An antibody Fv against a Halosimplex PemK/MazF family toxin

The starting design was an antibody Fv set against a type II toxin-antitoxin PemK/MazF family toxin from Halosimplex, possibly one domain of it. All structures and outcomes here were computed, and none was measured.

Target: MSEHLRCEVVTHPAIFQSYNRPYVIVSQSANPDYPDQQIALGISTTNAQDSIPISADDWEVGQLSKQSYIVPRYPTVLSATNINHTVGALSQQVVDEAVEALSETIGYS

Starting design: VH: QVQLQQWGAGLLKPSETLSLTCGVYGESFSGYFWSWVRQPPGKRLEWIGEINDGGTTNYHPSLKSRVTISLDMSKNQFSLNLTSVTAADTAVYFCARHSDYYGDGSDPWGQGTLVTVSS VL: DIQMTQSPSFVSASVGDRVTITCRASQGIGYLLAWYQQKPGKAPKLVIYAADKLASGVPSRFSGSGSGTEFTLTISSLQPEDFATYYCQHDSNVSSFGQGTKLEIK

A model of the two together, with the target as the first chain:
């Protein structure tokens, strides 16, 4: 069904922008009402206070060209039809860390 | 279409500061790094450094002590300052837009500025 | 630091020839490699990005391949306008270029 799995890093248009940015997919499954949609967290080259640095050991496959950070406060919905290309995949461990940080940000305990 | 146009003084004496400016037309800075690259006559391209709109800078280690790259968001321009120049800094200097996150290379480039350091 | 080494440094070839230029990285760089064409007195022009993807407006006779440490740029049928110097580039936190390959048309 979905062509993209949890922990995959993909490029996708930024919200209201003409350029693509990387995102890591964090949802286990596609949206049942819109099967091409997945939940993802933004990735940035800016080291914000709550961001999670991506190290070389965090990549199962692939890489990004710059030192990058998962940004838990940038959750979004991606459409598979708008994905530009697949960059690679991160470890389950670093993705779980990012999801935990998102949970703390939105107040789940 | 994004276009880059660069300007600045092309003739310097040793110990002066090289100062070049690159104007970005048709797009904002967001989503990219903005780079300076130089090419000494007859030599390979040499990456100098880059900056993004979040203030992250990366500089080539051999130049880091002399280089400052800056953004002016209000004018949509970015600049290169290279202090204490010598004849070894004689080169054509280019500005370029570079991918922020993935290996998309640099596109577009400025037209180039020959900087000559003479006594 | 990752060193990029191109070979050959110089190619003399005829219109219609197939030309292959190689670039070797001192460490694995995945697919993070670009190829540029530069003509005398001009800025470099992006030809290939992400190892094998053709840049916008570049003729389909250009192709790239490779991953890890070894990469190639191929021109399948050389044209007069293809004479130039070609550079590979790796980028990460510190970017570097190969020394260039000068392609002359006989």

Numbering runs sequentially along each chain. Heavy Asn52 and Asp100 hydrogen-bonded to target Thr45, heavy Glu50 formed a salt bridge with target Lys66, and heavy Tyr101 lay against target Arg21, Pro22, Ser44 and Thr45. The light chain met the target loop from Gln63 to Gln67.

The first mutant combined heavy Tyr32→Gln and light Ile29→Leu, at residues that grazed target Tyr19 and Gln63, respectively. Following these substitutions, the complex showed essentially unchanged predicted binding. Heavy Gln32 settled against Tyr19 and light Leu29 stayed peripheral, while small gains and losses elsewhere may have cancelled. The starting design remained the running best.

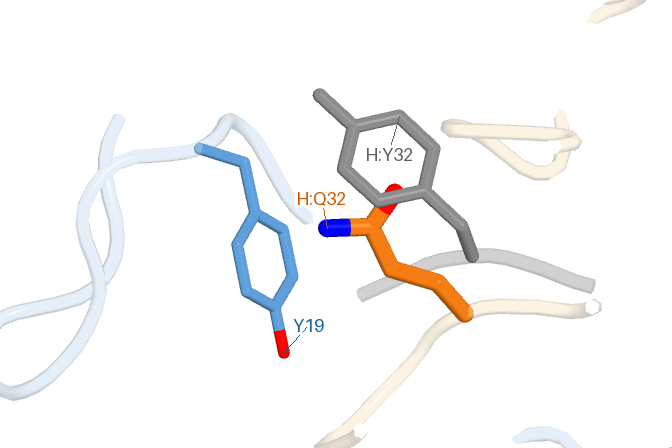
Heavy Tyr32→Gln beside target Tyr19, with the old side chain gray, the new one orange and target residues blue. Dashes in these pictures mark polar contacts in a single prediction; a bond that most other predictions lack is treated as absent in the text.

Heavy Gly54→Pro came with light Ser92→Asn. The glycine skimmed target Thr46, and the serine made a backbone hydrogen bond to target Lys66. Swapping these in left a weaker predicted binder, which was dropped. It could not be placed reliably, so contacts offered no explanation, though proline may have strained CDR-H2.

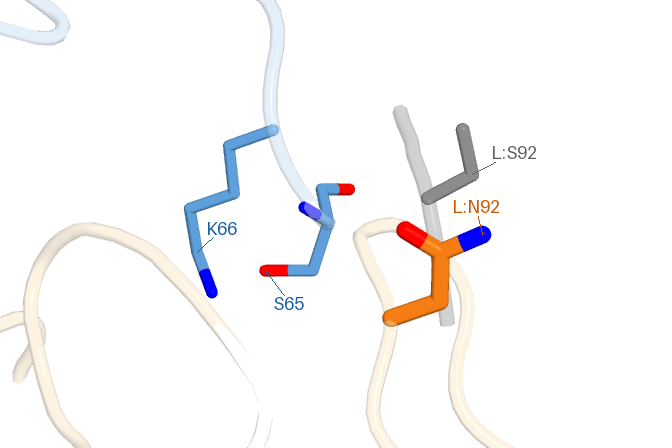
Light Ser92→Asn near target Ser65 and Lys66.

Heavy Ser30→Asp replaced a residue resting on target Tyr19, and light Ile29→Leu again altered one at the edge of target Gln63. This binder roughly matched the running best in predicted binding and was not kept. Heavy Asp30 loosened from Tyr19 while light Leu29 gained a backbone hydrogen bond to Gln63, perhaps an even trade.

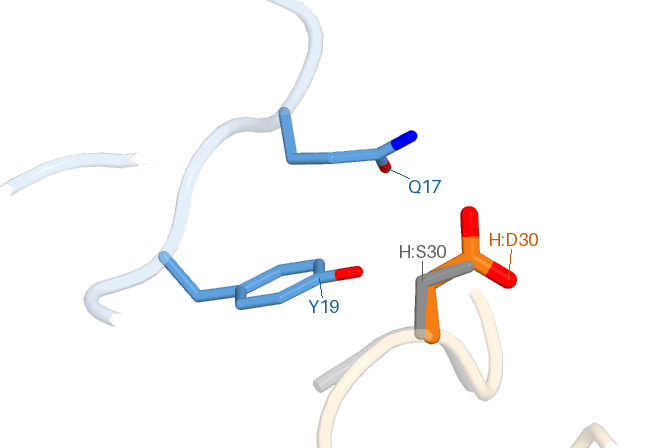
Heavy Ser30→Asp near target Gln17 and Tyr19.

Next came heavy Gly103→Leu and light Leu32→Tyr. The glycine hardly reached target Ser65, and the leucine lay against target Gln63 and Ser65. Carrying both, the binder was predicted to attach more firmly and became the running best. Heavy Leu103 covered target Thr11, Asn20 and Arg21. Light Tyr32 spanned Gln63 through Ser65 and hydrogen-bonded to the Gln63 backbone. Elsewhere, light Asp91 gained a salt bridge to target Lys66, and heavy Asn52 a hydrogen bond to target Thr46. Both larger side chains probably filled open space, outweighing some contact lost by heavy Tyr101 and Tyr102.

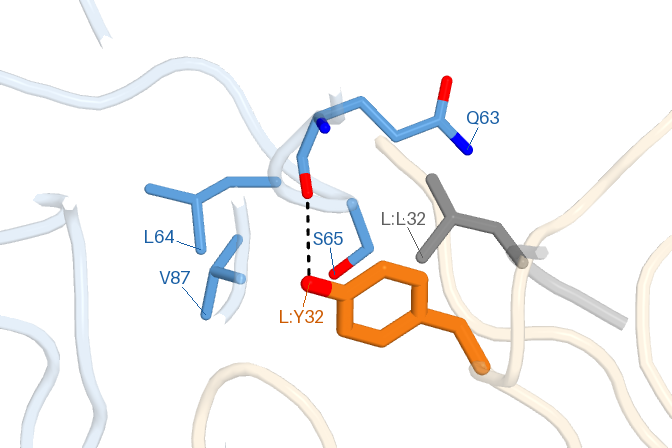
Light Leu32→Tyr with target Gln63, Leu64, Ser65 and Val87.

Heavy Asn52→Glu and light Ser92→His changed residues hydrogen-bonded to target Thr45 and Thr46 and to target Lys66, respectively. The complex showed severely impaired binding in the prediction, and the pair was discarded. Heavy Glu52 held only Thr45, and light His92 lost the Lys66 bond. Both sites may have been too confined for larger residues.

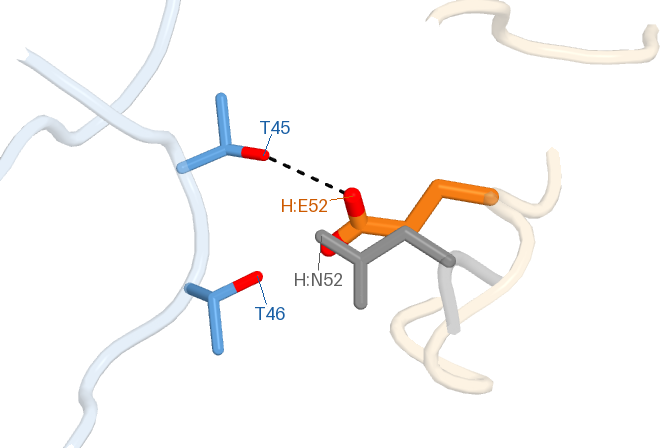
Heavy Asn52→Glu beside target Thr45 and Thr46.

Heavy His98→Phe was paired with heavy Asp100→Glu. The histidine by then had no lasting target contact, and the aspartate hydrogen-bonded to target Thr45. The swap gave a stronger predicted binder, the new running best. Glu100 kept the bond and also leaned on Thr45, plausibly through its extra methylene, while heavy Tyr101 gained contact with target Lys66. Phe98 stayed off the target, so any contribution was presumably indirect.

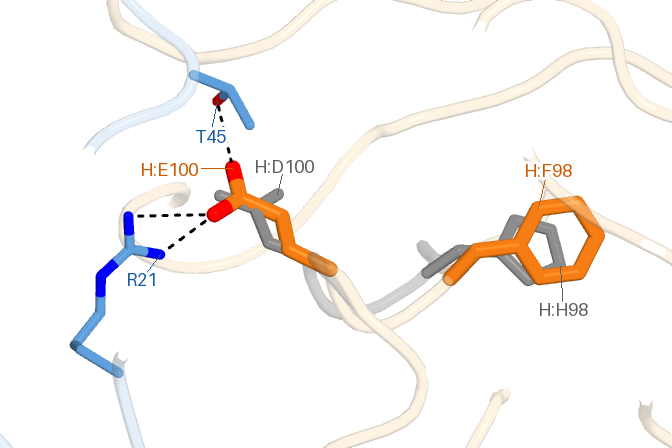
Heavy Asp100→Glu and His98→Phe with target Arg21 and Thr45.

Heavy Tyr101→Met came with light Asn93→Arg. The tyrosine now sat among target Pro22, Thr45, Leu64 and Lys66 and hydrogen-bonded to target Ser68; the asparagine bonded to the target Gln67 backbone. This binder was predicted to underperform the running best and was set aside. Heavy Met101 kept much of the packing but lost Lys66 and Ser68, and light Arg93 let go of Gln67. The missing hydrogen bonds were a likely cost.

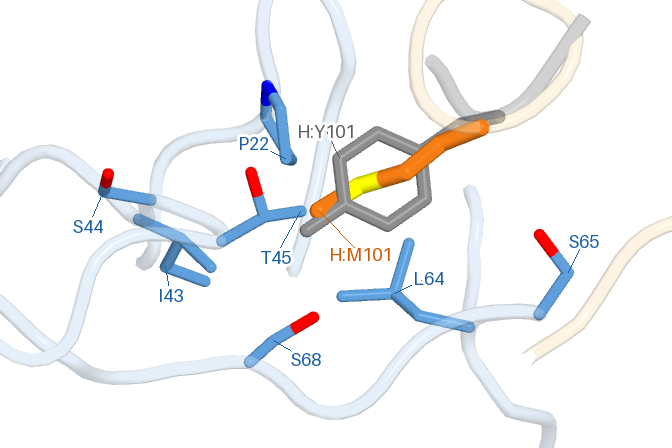
Heavy Tyr101→Met among target Pro22, Thr45, Leu64 and Ser68.

Heavy Tyr101→Arg changed that same tyrosine, alongside heavy Leu103→Ile at the residue covering target Thr11, Asn20 and Arg21. Carrying these, the binder was expected to attach far less firmly, and neither was kept. Arg101 retained only a contact with target Ser65, and Ile103 had no stable partner. A charged group probably suited the partly nonpolar pocket poorly, and isoleucine's earlier branch may have spoiled the fit at 103.

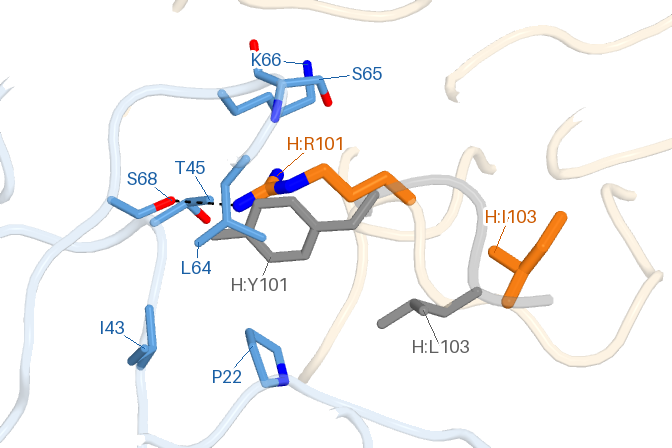
Heavy Tyr101→Arg and Leu103→Ile near target Pro22, Thr45, Leu64 and Ser65.

Light Gly30→Leu and Ser95→Thr altered a glycine that brushed target Gln63 and a serine with no regular target contact. The complex showed improved predicted binding, and this mutant became the running best. Leu30 rested on target Gly62 and Gln63, while Thr95 still made no steady contact. The newly covered surface was the likelier cause, although the substitutions were not tested apart.

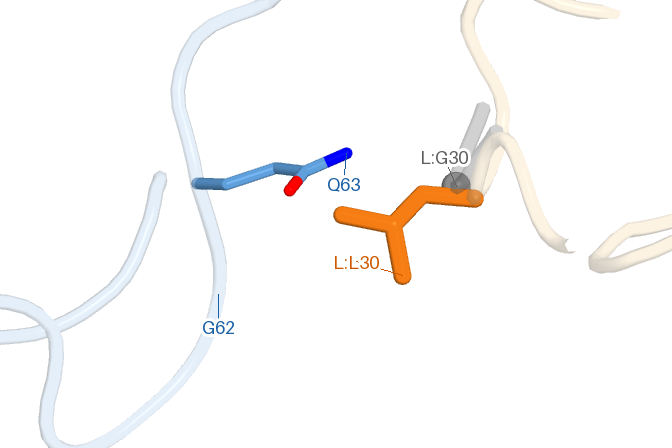
Light Gly30→Leu beside target Gly62 and Gln63.

Heavy Tyr32→Leu was combined with light Tyr32→Leu. The heavy tyrosine grazed target Tyr19, while the light one lay along target Gln63 through Ser65. These left a much weaker predicted binder, which was dropped. The pose shifted: heavy Leu32 met Tyr19, but light Leu32 lost target Leu64 and the Gln63 backbone bond. That suggested the light tyrosine's ring and hydroxyl mattered, though the heavy substitution could have shared the blame.

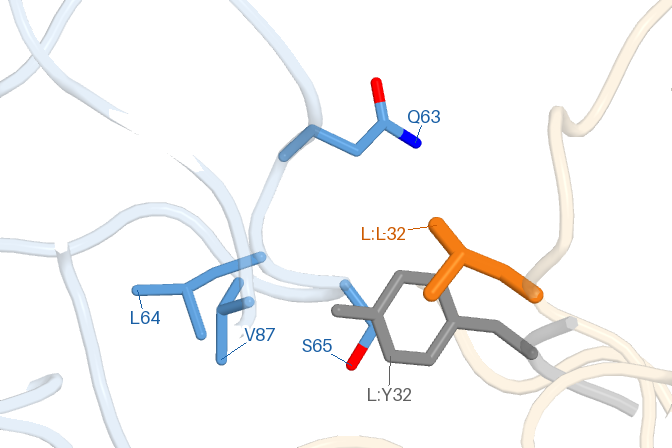
Light Tyr32→Leu with target Gln63, Leu64, Ser65 and Val87.

Heavy Gly31→Arg and Thr56→Asp replaced a glycine at the fringe of target Tyr19 and a threonine that now hydrogen-bonded to the target Thr45 backbone. The binder fell short of the running best in predicted binding and was not kept. Arg31 lay against Tyr19, but heavy Ser30 left it. Asp56 lost the backbone bond, and heavy Asn52 released target Thr46. The thinner CDR-H2 bonding apparently outweighed a new salt bridge from heavy Glu100 to target Arg21.

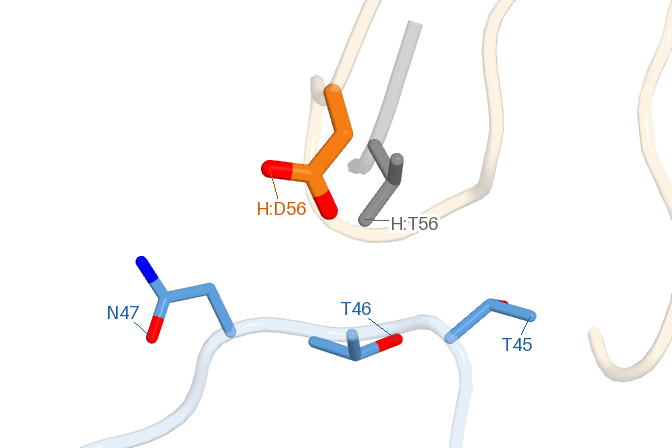
Heavy Thr56→Asp near target Thr45, Thr46 and Asn47.

Heavy Gly54→Leu and Thr56→Leu changed the glycine skimming target Thr46 and the threonine bonded to target Thr45. Carrying both, the binder was predicted to hold far less firmly and was discarded. Leu54 pressed against Thr46, but Leu56 scarcely reached Thr45, and heavy Asn52 lost its bond there. Nonpolar bulk seemed a poor replacement for hydrogen bonds along this polar loop.

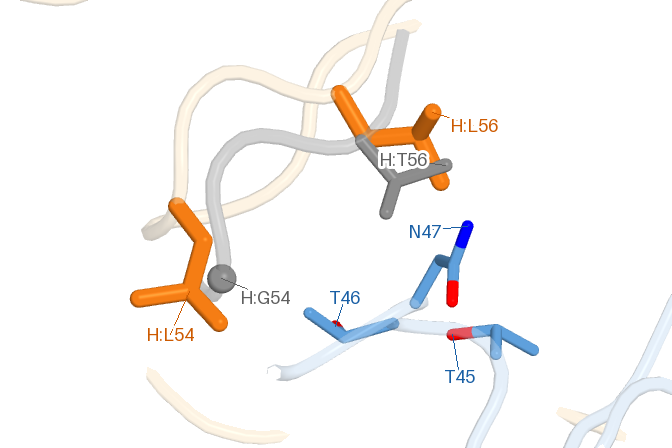
Heavy Thr56→Leu and Gly54→Leu near target Thr45, Thr46 and Asn47.

Heavy Asn52→Gln lengthened the residue bonded to target Thr45 and Thr46. With it came light Tyr31→Ser, at a tyrosine that now lay against target His85 and hydrogen-bonded to it. Predicted binding was severely impaired, and the running best stood. No trustworthy pose emerged, so contacts could not explain the loss; disturbing both chains' footholds at once was one possibility.

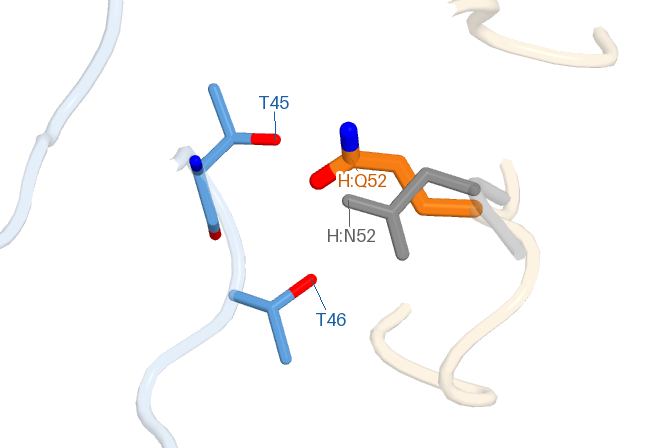
Heavy Asn52→Gln near target Thr45 and Thr46, with the mutant laid onto the earlier design's pose.

Heavy Asn52→Asp and Thr56→Arg replaced both CDR-H2 residues that hydrogen-bonded to target Thr45. The swap produced a far weaker predicted binder and was not carried forward. Asp52 made no lasting contact, and Arg56 only brushed Thr45. Aspartate matches asparagine in size but lacks its hydrogen-bond donor, so the site may have needed both a short reach and a neutral amide.

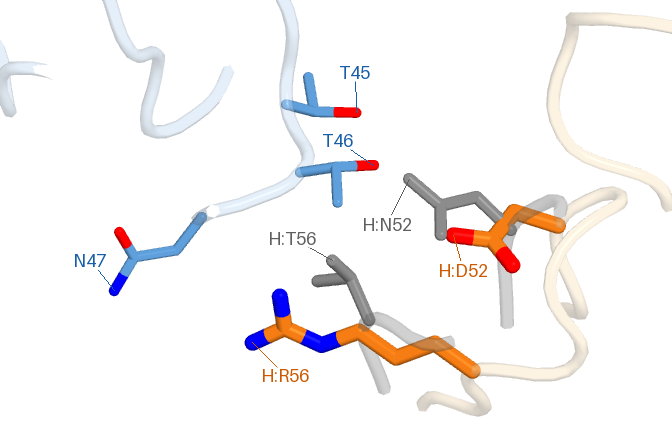
Heavy Thr56→Arg and Asn52→Asp near target Thr45, Thr46 and Asn47.

Light Leu30→Asp and Tyr32→Gly changed the residues that together covered target Gly62 through Ser65. This binder was computed to underperform the running best and was dropped. Asp30 moved along Gln63 through Ser65 and hydrogen-bonded to Ser65, while Gly32 offered no steady contact. These bonds, and new ones from heavy Glu100, apparently could not make up for the missing ring and other lost contacts.

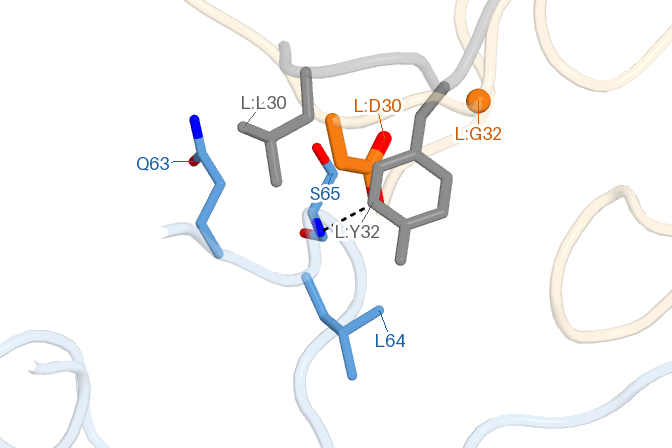
Light Leu30→Asp and Tyr32→Gly near target Gln63, Leu64 and Ser65, with the old binder laid onto the new pose.

Heavy Tyr32→Lys and light Ala51→Pro altered a residue grazing target Tyr19 and one with no stable target contact. Carrying them, the binder was expected to attach less firmly, and they were not kept. Neither new residue engaged the target, yet heavy Asn52 lost its bonds to target Thr45 and Thr46. The effect was presumably indirect, perhaps through loop shape.

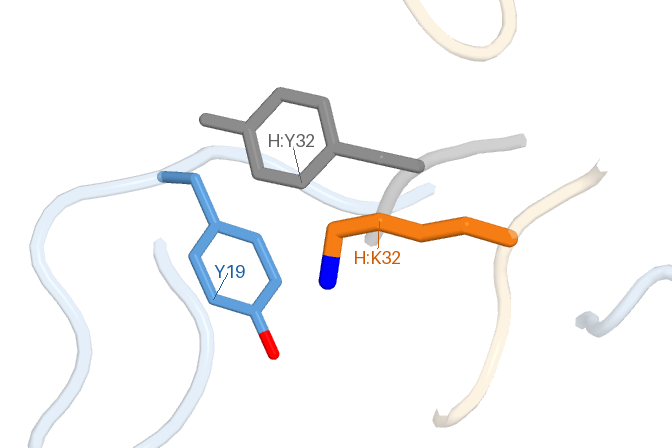
Heavy Tyr32→Lys near target Tyr19.

The best design overall carried heavy His98→Phe, Asp100→Glu and Gly103→Leu with light Gly30→Leu, Leu32→Tyr and Ser95→Thr. Its predicted binding was far better than the starting design's, and its interface was modelled with confidence.

Final design: VH: QVQLQQWGAGLLKPSETLSLTCGVYGESFSGYFWSWVRQPPGKRLEWIGEINDGGTTNYHPSLKSRVTISLDMSKNQFSLNLTSVTAADTAVYFCARFSEYYLDGSDPWGQGTLVTVSS VL: DIQMTQSPSFVSASVGDRVTITCRASQGILYYLAWYQQKPGKAPKLVIYAADKLASGVPSRFSGSGSGTEFTLTISSLQPEDFATYYCQHDSNVTSFGQGTKLEIK

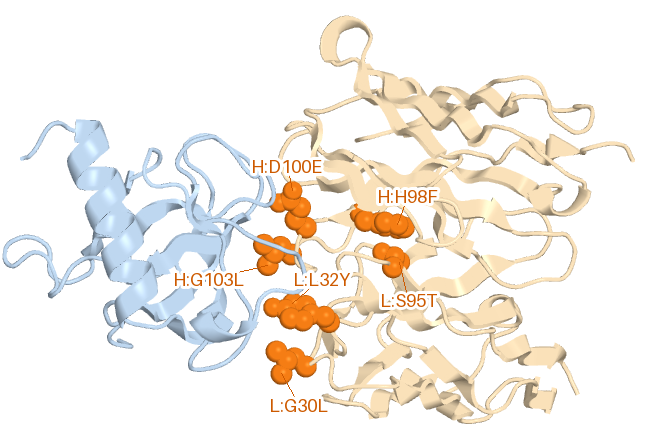
The final complex, with the target pale blue, the binder pale orange and side chains that differ from the start as orange spheres.

The predictions favored a binder that gripped two target loops, though paired substitutions left each residue's share uncertain. At target Thr45 and Thr46 they favored short, neutral hydrogen-bonding residues, heavy Asn52 and Thr56, supported by heavy Glu100. Between the loops they favored an aromatic ring with a hydroxyl, heavy Tyr101. Along target Gly62 through Ser65 they favored broad coverage by light Leu30 and Tyr32, while heavy Glu50 and light Asp91 countered the charge of target Lys66. Heavy Leu103 against target Thr11 and Asn20, and light Tyr31 against target His85, extended the interface.

The predictions disfavored mutants with longer or charged residues at heavy 52, charge or nonpolar bulk at heavy 56, or larger residues at heavy 54 or light 92. The same went for removing the tyrosines at heavy 101, light 31 or light 32. Fresh contact with target Tyr19 never came with a predicted gain.